# Tuning a minibinder against cytosolic fructose-1,6-bisphosphatase

The binder covered a broad surface of eukaryotic cytosolic fructose-1,6-bisphosphatase: β-strands offering backbone hydrogen bonds and nonpolar side chains, together with neighbouring helices and loops.

Target sequence: MTINRYKDILQPGSKLVSAGYCMYGSSTQLVLTWGKGVHCFTLDPTIGAFILSHQDIRIPDEPKTIYSCNEGNYAHWDRATKAFVDECKTKPKPYAARYVGSMVSDIHRTILYGGIYLYPGSEKVKDGKLRLLYECNPMSFIMEQAGGMATTGTERILDLIPTNIHQRSPIFLGCKRDVERVIALYKEYSSA

Starting binder, 63 residues: MIESIDASFFFPGPYKVIDDDDDELEINDGEFNLSNYEGKNIIFSIFRTKDELILFVAEDKRH

Backbone model:
Amino acid sequence: MTINRYKDILQPGSKLVSAGYCMYGSSTQLVLTWGKGVHCFTLDPTIGAFILSHQDIRIPDEPKTIYSCNEGNYAHWDRATKAFVDECKTKPKPYAARYVGSMVSDIHRTILYGGIYLYPGSEKVKDGKLRLLYECNPMSFIMEQAGGMATTGTERILDLIPTNIHQRSPIFLGCKRDVERVIALYKEYSSA
Amino acid sequence: MIESIDASFFFPGPYKVIDDDDDELEINDGEFNLSNYEGKNIIFSIFRTKDELILFVAEDKRH
Repeated sequence: MTINRYKDILQPGSKLVSAGYCMYGSSTQLVLTWGKGVHCFTLDPTIGAFILSHQDIRIPDEPKTIYSCNEGNYAHWDRATKAFVDECKTKPKPYAARYVGSMVSDIHRTILYGGIYLYPGSEKVKDGKLRLLYECNPMSFIMEQAGGMATTGTERILDLIPTNIHQRSPIFLGCKRDVERVIALYKEYSSA
Repeated sequence: MIESIDASFFFPGPYKVIDDDDDELEINDGEFNLSNYEGKNIIFSIFRTKDELILFVAEDKRH
């Protein structure tokens, strides 16, 4: 591969023209956007085609209070991430915890019901395990098209300029209510 | 509005494919087919360069 090829593919996610995912479960679903909303197609195996089943999917105006993360590294999270998850647990009506561990499954739920998906960094794995180009950008593009947000905590995911094809990024994505709270907590702890 | 998509759909080219089974930047010209991923969750995205479409695809792994 040439140096010019790296420059061509190391583009911010805001330059995407399309993103999607395919999800297997009780049915097989193909979720796509091409910049004009998020649309779900469900496989009809008798005809071999994905049939439009849900047009223009948007996060509900009253999103559910759900947080989604692997808490195994809680002790090694930064202060803002700990604070956010602690708030979810200690509110008078606590958030529901939902985490399958499949990003596709957890994000699909988040788009349909609201809430937030988190894959933060930790002391040992500073940028987390999710890759900017392969996971974070497509899911952030889809989330924004559904009316949500996606952040590193301090920067919009789709604005990140990649410098390496295998680059990783922490990510917090979901409904505006919850992502804005994460951003506010990161601002609070940076000013301290 | 697109109302159906063939399950064997081959994203129209010309394009280059970059997938996570090959961690190096190797491009699989003209070959992306949803049927190759039956039974697997995948995440994909497309952007346009000056000369071509670039498709990123990855299998959704447990985390």

At the start, the binder's third strand paired with target V17 through C22, while its N-terminal loop lay along target F50 and L52. Each mutant was made from the running best and compared with it. All structures and outcomes here reflect a model's prediction of the interface, not a laboratory measurement.

## 1. K16I/I27E/F47V

K16I/I27E/F47V improved predicted binding. In the binder's first strand, I16 reached target M1, where lysine had found no steady partner. In the second, E27 kept the contact with target R5 and added a salt bridge to it, plus a hydrogen bond to the target's M1 backbone. Binder V47 gave up most of the phenylalanine's packing against target Q11, K15 and L16. Gains at the target's N-terminus probably outweighed that loss, though no mutation was isolated. This became the running best.

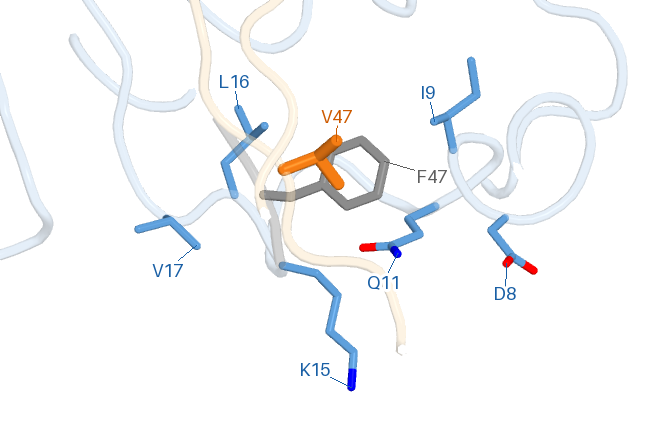
F47V beside target Q11, K15 and L16, with the old side chain gray, the new one orange and target residues blue. Throughout, dashed lines are the polar contacts of just the one model drawn; the description keeps to bonds found in a majority of the models.

## 2. E3A/T49G/L53I

With E3A/T49G/L53I, predicted binding was unchanged, and the running best stayed. Binder position 3 bonded to target L52 through its backbone, which alanine also supplied. Glycine at loop position 49 loosened the contact with target D8, and position 53 lost only a marginal touch on target V17.

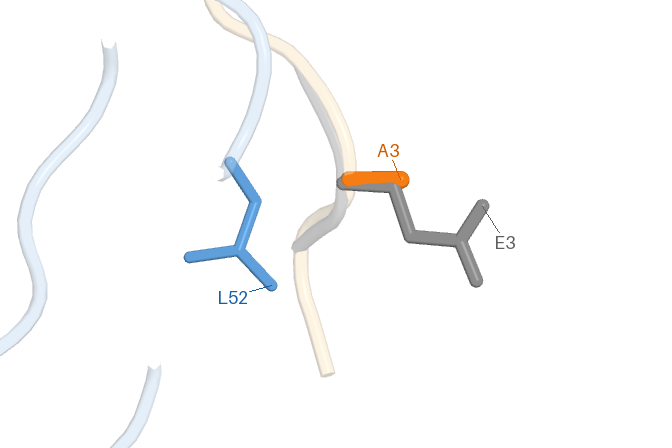
E3A next to target L52.

## 3. E24A/L25I/V47S

E24A/L25I/V47S scored below the running best. In the binder's second strand, L25 had spanned target M1, I165 and H166; the β-branched isoleucine kept M1 but traded the others for I9. Binder A24 lost a faint contact with target H166, while S47 rested against target L16. Looser packing on the target's I165 loop may have contributed, as may lost contacts with target R5.

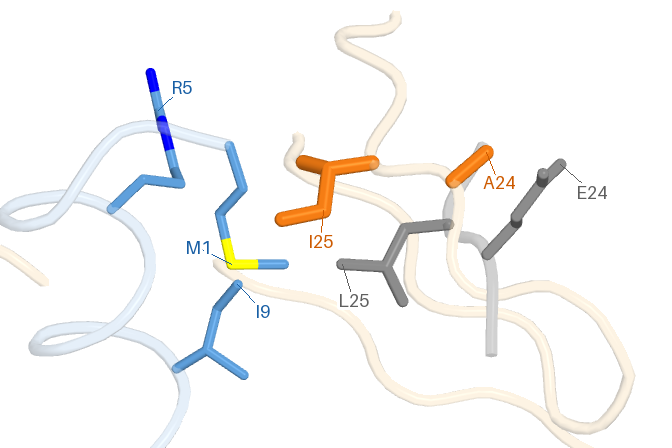
L25I and E24A near target M1, R5 and I9, with the old binder laid onto the new pose.

## 4. I5E/E52Y

Computed binding went down with I5E/E52Y. Binder I5 had nestled against target L30 and F41 and formed a backbone hydrogen bond with F50. Glutamate kept none of this, plausibly because charge suits that nonpolar patch poorly, and the pose shifted. Binder Y52 also exchanged a salt bridge with target R5 for packing there and a hydrogen bond to target D8.

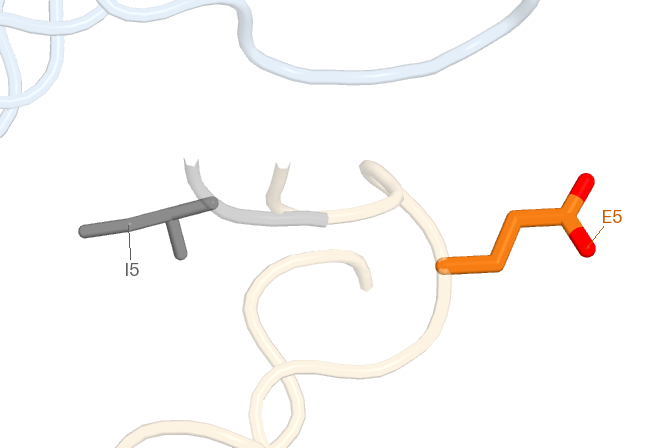
I5E, with the old binder overlaid on the new pose and no target residue near enough to draw.

## 5. A7F/K40W/R48H

A7F/K40W/R48H scored level with the running best and was set aside. In the binder's N-terminal loop, F7 added packing against target L43 and F50, but nearby F9 left target L30 and L32, perhaps cancelling the gain. Binder W40, like lysine, only grazed target C22 and Y24, and H48 kept the backbone bond to target Q11.

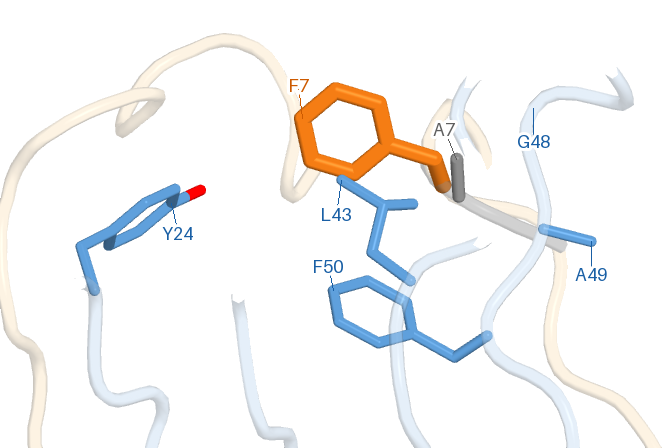
A7F among target L43, G48 and F50.

## 6. E27Y/E52F/L53M

E27Y/E52F/L53M was predicted to destabilize the complex. Both binder glutamates had formed salt bridges with target R5. Their aromatic replacements did little: Y27 found no steady partner, and F52 merely brushed target D8. Binder M53 made no lasting contact. The result suggested that this arginine favors acidic partners.

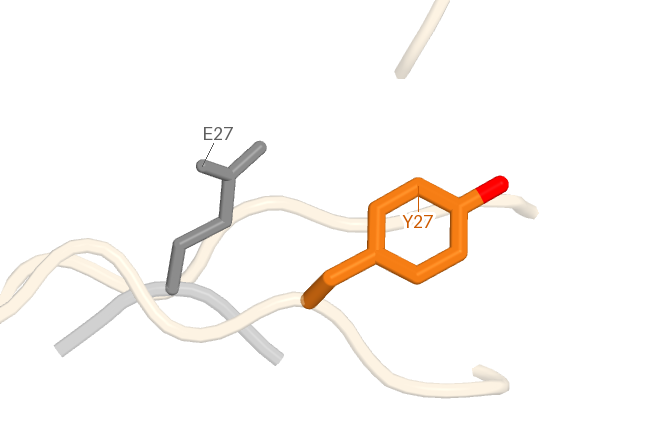
E27Y, with the old binder superposed on the new pose and no target residue within drawing range.

## 7. I18Y/E52D

Predicted affinity held steady with I18Y/E52D, so neither mutation was kept. Binder Y18, in the first strand, retained target Y134 and added a hydrogen bond to target R131. The shorter D52 still formed the salt bridge with target R5, suggesting that either acid could serve there.

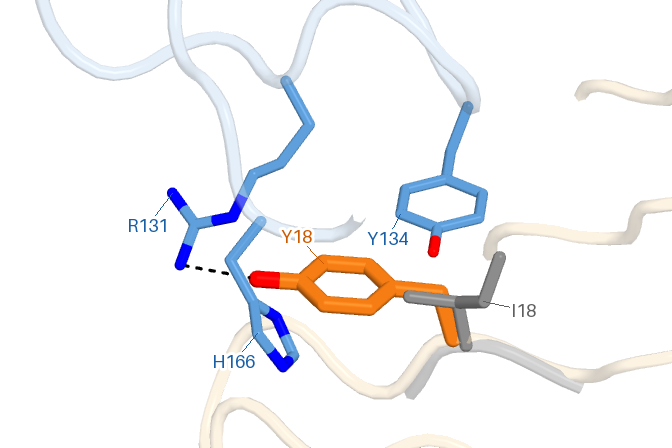
I18Y beside target R131, Y134 and H166.

## 8. E3K/S45V/T49K

Predicted affinity decreased with E3K/S45V/T49K. In the binder's third strand, S45 had fitted against target L16, A19 and P138; the bulkier valine lost A19. Binder K49 gained a salt bridge with target D8, while binder D29 lost its bridge to target R5. Binder K3 kept the backbone bond to target L52. No single cause stood out.

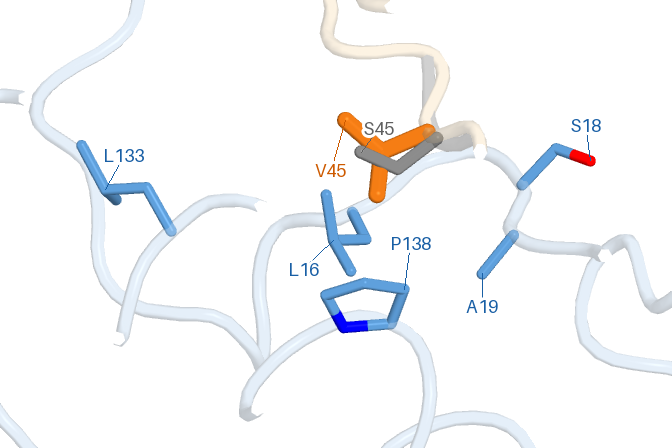
S45V amid target L16, A19 and P138.

## 9. E3K/N28S

E3K/N28S reduced predicted binding. The local contacts did not explain why: binder K3 still bonded to target L52, and position 28, in the second strand, had no steady partner before or after. Elsewhere, binder P14 and D29 lost hold of target R5, as in the previous mutant carrying E3K.

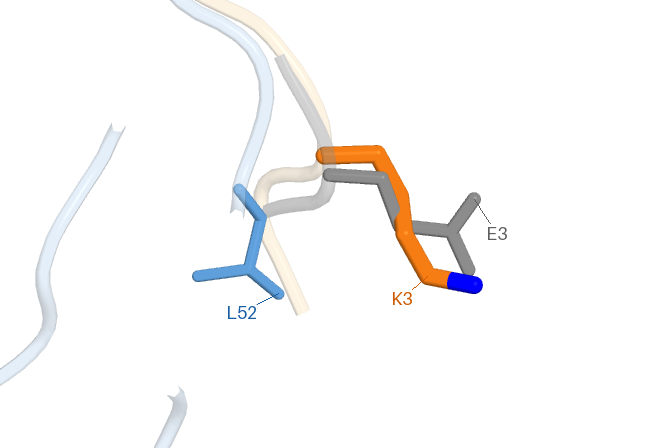
E3K next to target L52.

## 10. S45E/I54E

S45E/I54E scored below the running best. Binder E45 kept the serine's neighbours, target L16, A19 and P138, but a carboxylate in such nonpolar surroundings probably paid a price for shedding water. In the fourth strand, E54 turned packing against target R5 into a salt bridge, while binder P14 and E27 lost their packing on that arginine.

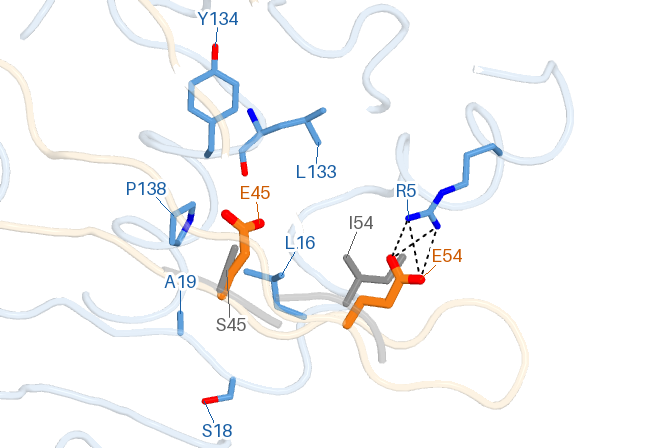
S45E and I54E with target R5, L16, A19 and P138.

## 11. I5L/K40V

I5L/K40V left computed binding about the same and was not carried forward. Binder L5 lost target L30 but preserved the F41 packing and the backbone bond to F50, consistent with this site accepting another aliphatic residue. Binder V40 remained peripheral, just skimming target Y24.

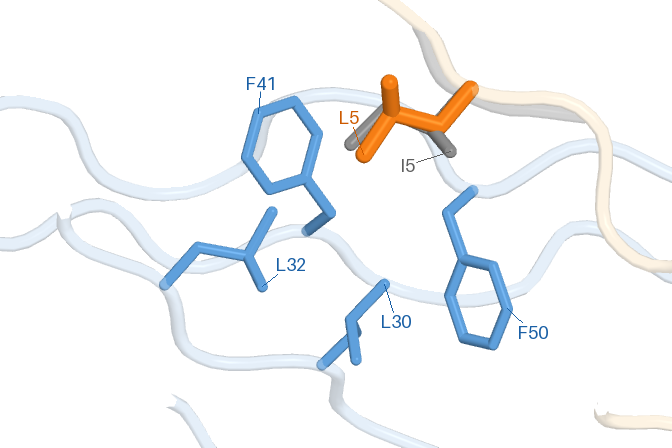
I5L near target L30, L32, F41 and F50.

## 12. L34F/I46V/R62Y

Predicted binding was unchanged by L34F/I46V/R62Y, and the running best stood. Binder V46 maintained the strand pairing and packing with target V17 and S18. In the binder's loops, F34 met target C22 and F50 more loosely than leucine had, whereas Y62 settled against target V100, G101 and S102. These effects may have offset each other.

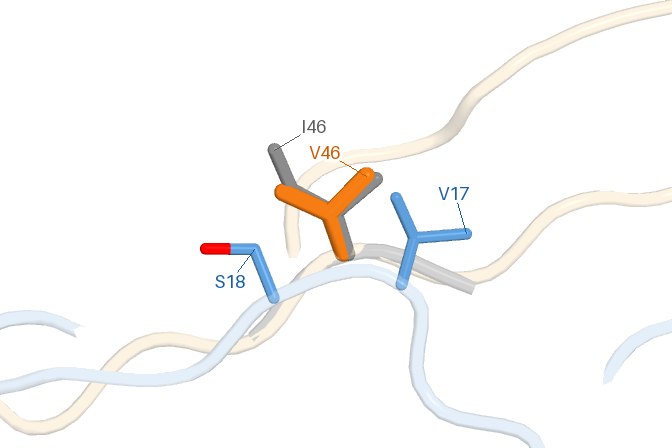
I46V alongside target V17 and S18.

## 13. A7P/E59K

Computed binding went up with A7P/E59K. Binder A7 had formed a backbone hydrogen bond with target G48; proline, which lacks an amide hydrogen, gave that up and leaned on target F50. Its ring may also have stiffened the loop, and binder F10 and L34 gained contact with target L30. Binder position 59 had no steady partner either way, although its charge reversal could have mattered. This became the running best.

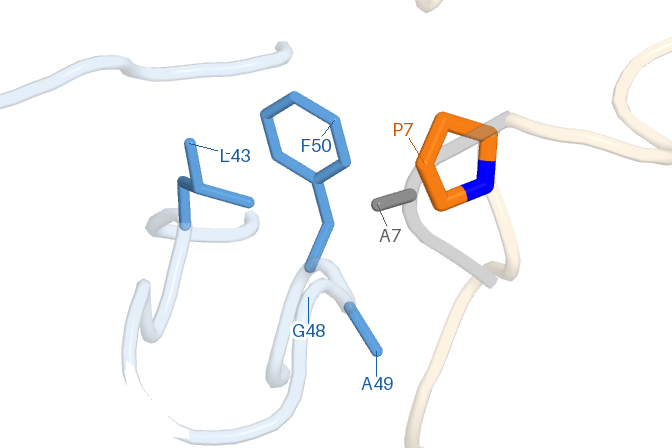
A7P beside target L43, G48 and F50.

## 14. D22G/I54L

Predicted affinity decreased sharply with D22G/I54L. Binder I54 had rested against target R5, but leucine met target D8 and I9 instead, and the salt bridge from binder D29 to R5 disappeared. In a binder loop, G22 gained a backbone hydrogen bond to target Y134. Disruption around the arginine was a plausible cause.

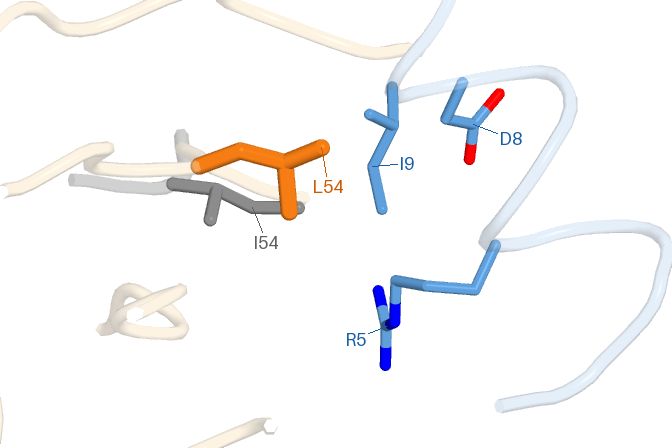
I54L with target R5, D8 and I9.

## 15. D22G/N28S

D22G/N28S scored on a par with the running best, which was retained. Neither binder position had held a steady contact, and G22 now only grazed target R131. This tolerance pointed to I54L as the main liability in mutant 14 and, less directly because the background differed, to E3K in mutant 9.

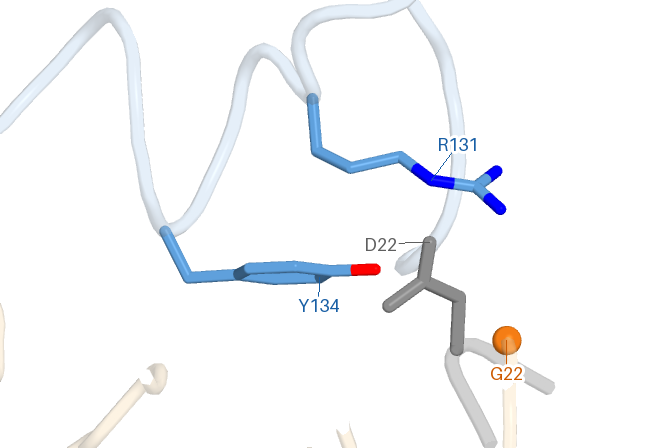
D22G near target R131 and Y134.

## What the target wants from a binder

The overall best was mutant 13, carrying A7P/K16I/I27E/F47V/E59K. It scored far above the start, with a confidently predicted interface.

Final sequence: MIESIDPSFFFPGPYIVIDDDDDELEENDGEFNLSNYEGKNIIFSIVRTKDELILFVAKDKRH

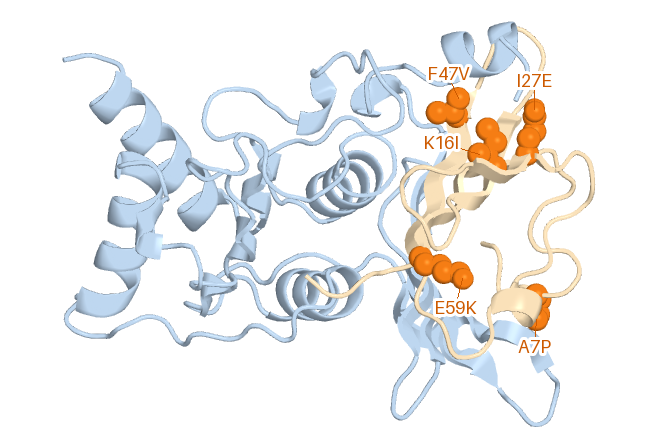
The final complex, with the target pale blue, the binder pale orange and side chains changed from the start as orange spheres.

The predictions favored a binder whose third strand, I42 through I46, paired with the target's sheet, with nonpolar I43 and F44 and a small serine at 45. Around target R5, they favored acids at binder 27, 29 and 52, with isoleucine at 54. Nonpolar binder residues covered the flanks: an aliphatic side chain at 5 on target F41, P7 on target F50, and I16 and L25 on target M1. Binder D60 and H63 held the region around target G101 to V104 but were never varied.

The predictions disfavored mutants that put charge at binder 5 or 45, replaced the acids facing target R5 with aromatics, introduced lysine at 3, or swapped leucine and isoleucine at 25 or 54. Because mutations came in groups, these preferences remain inferences.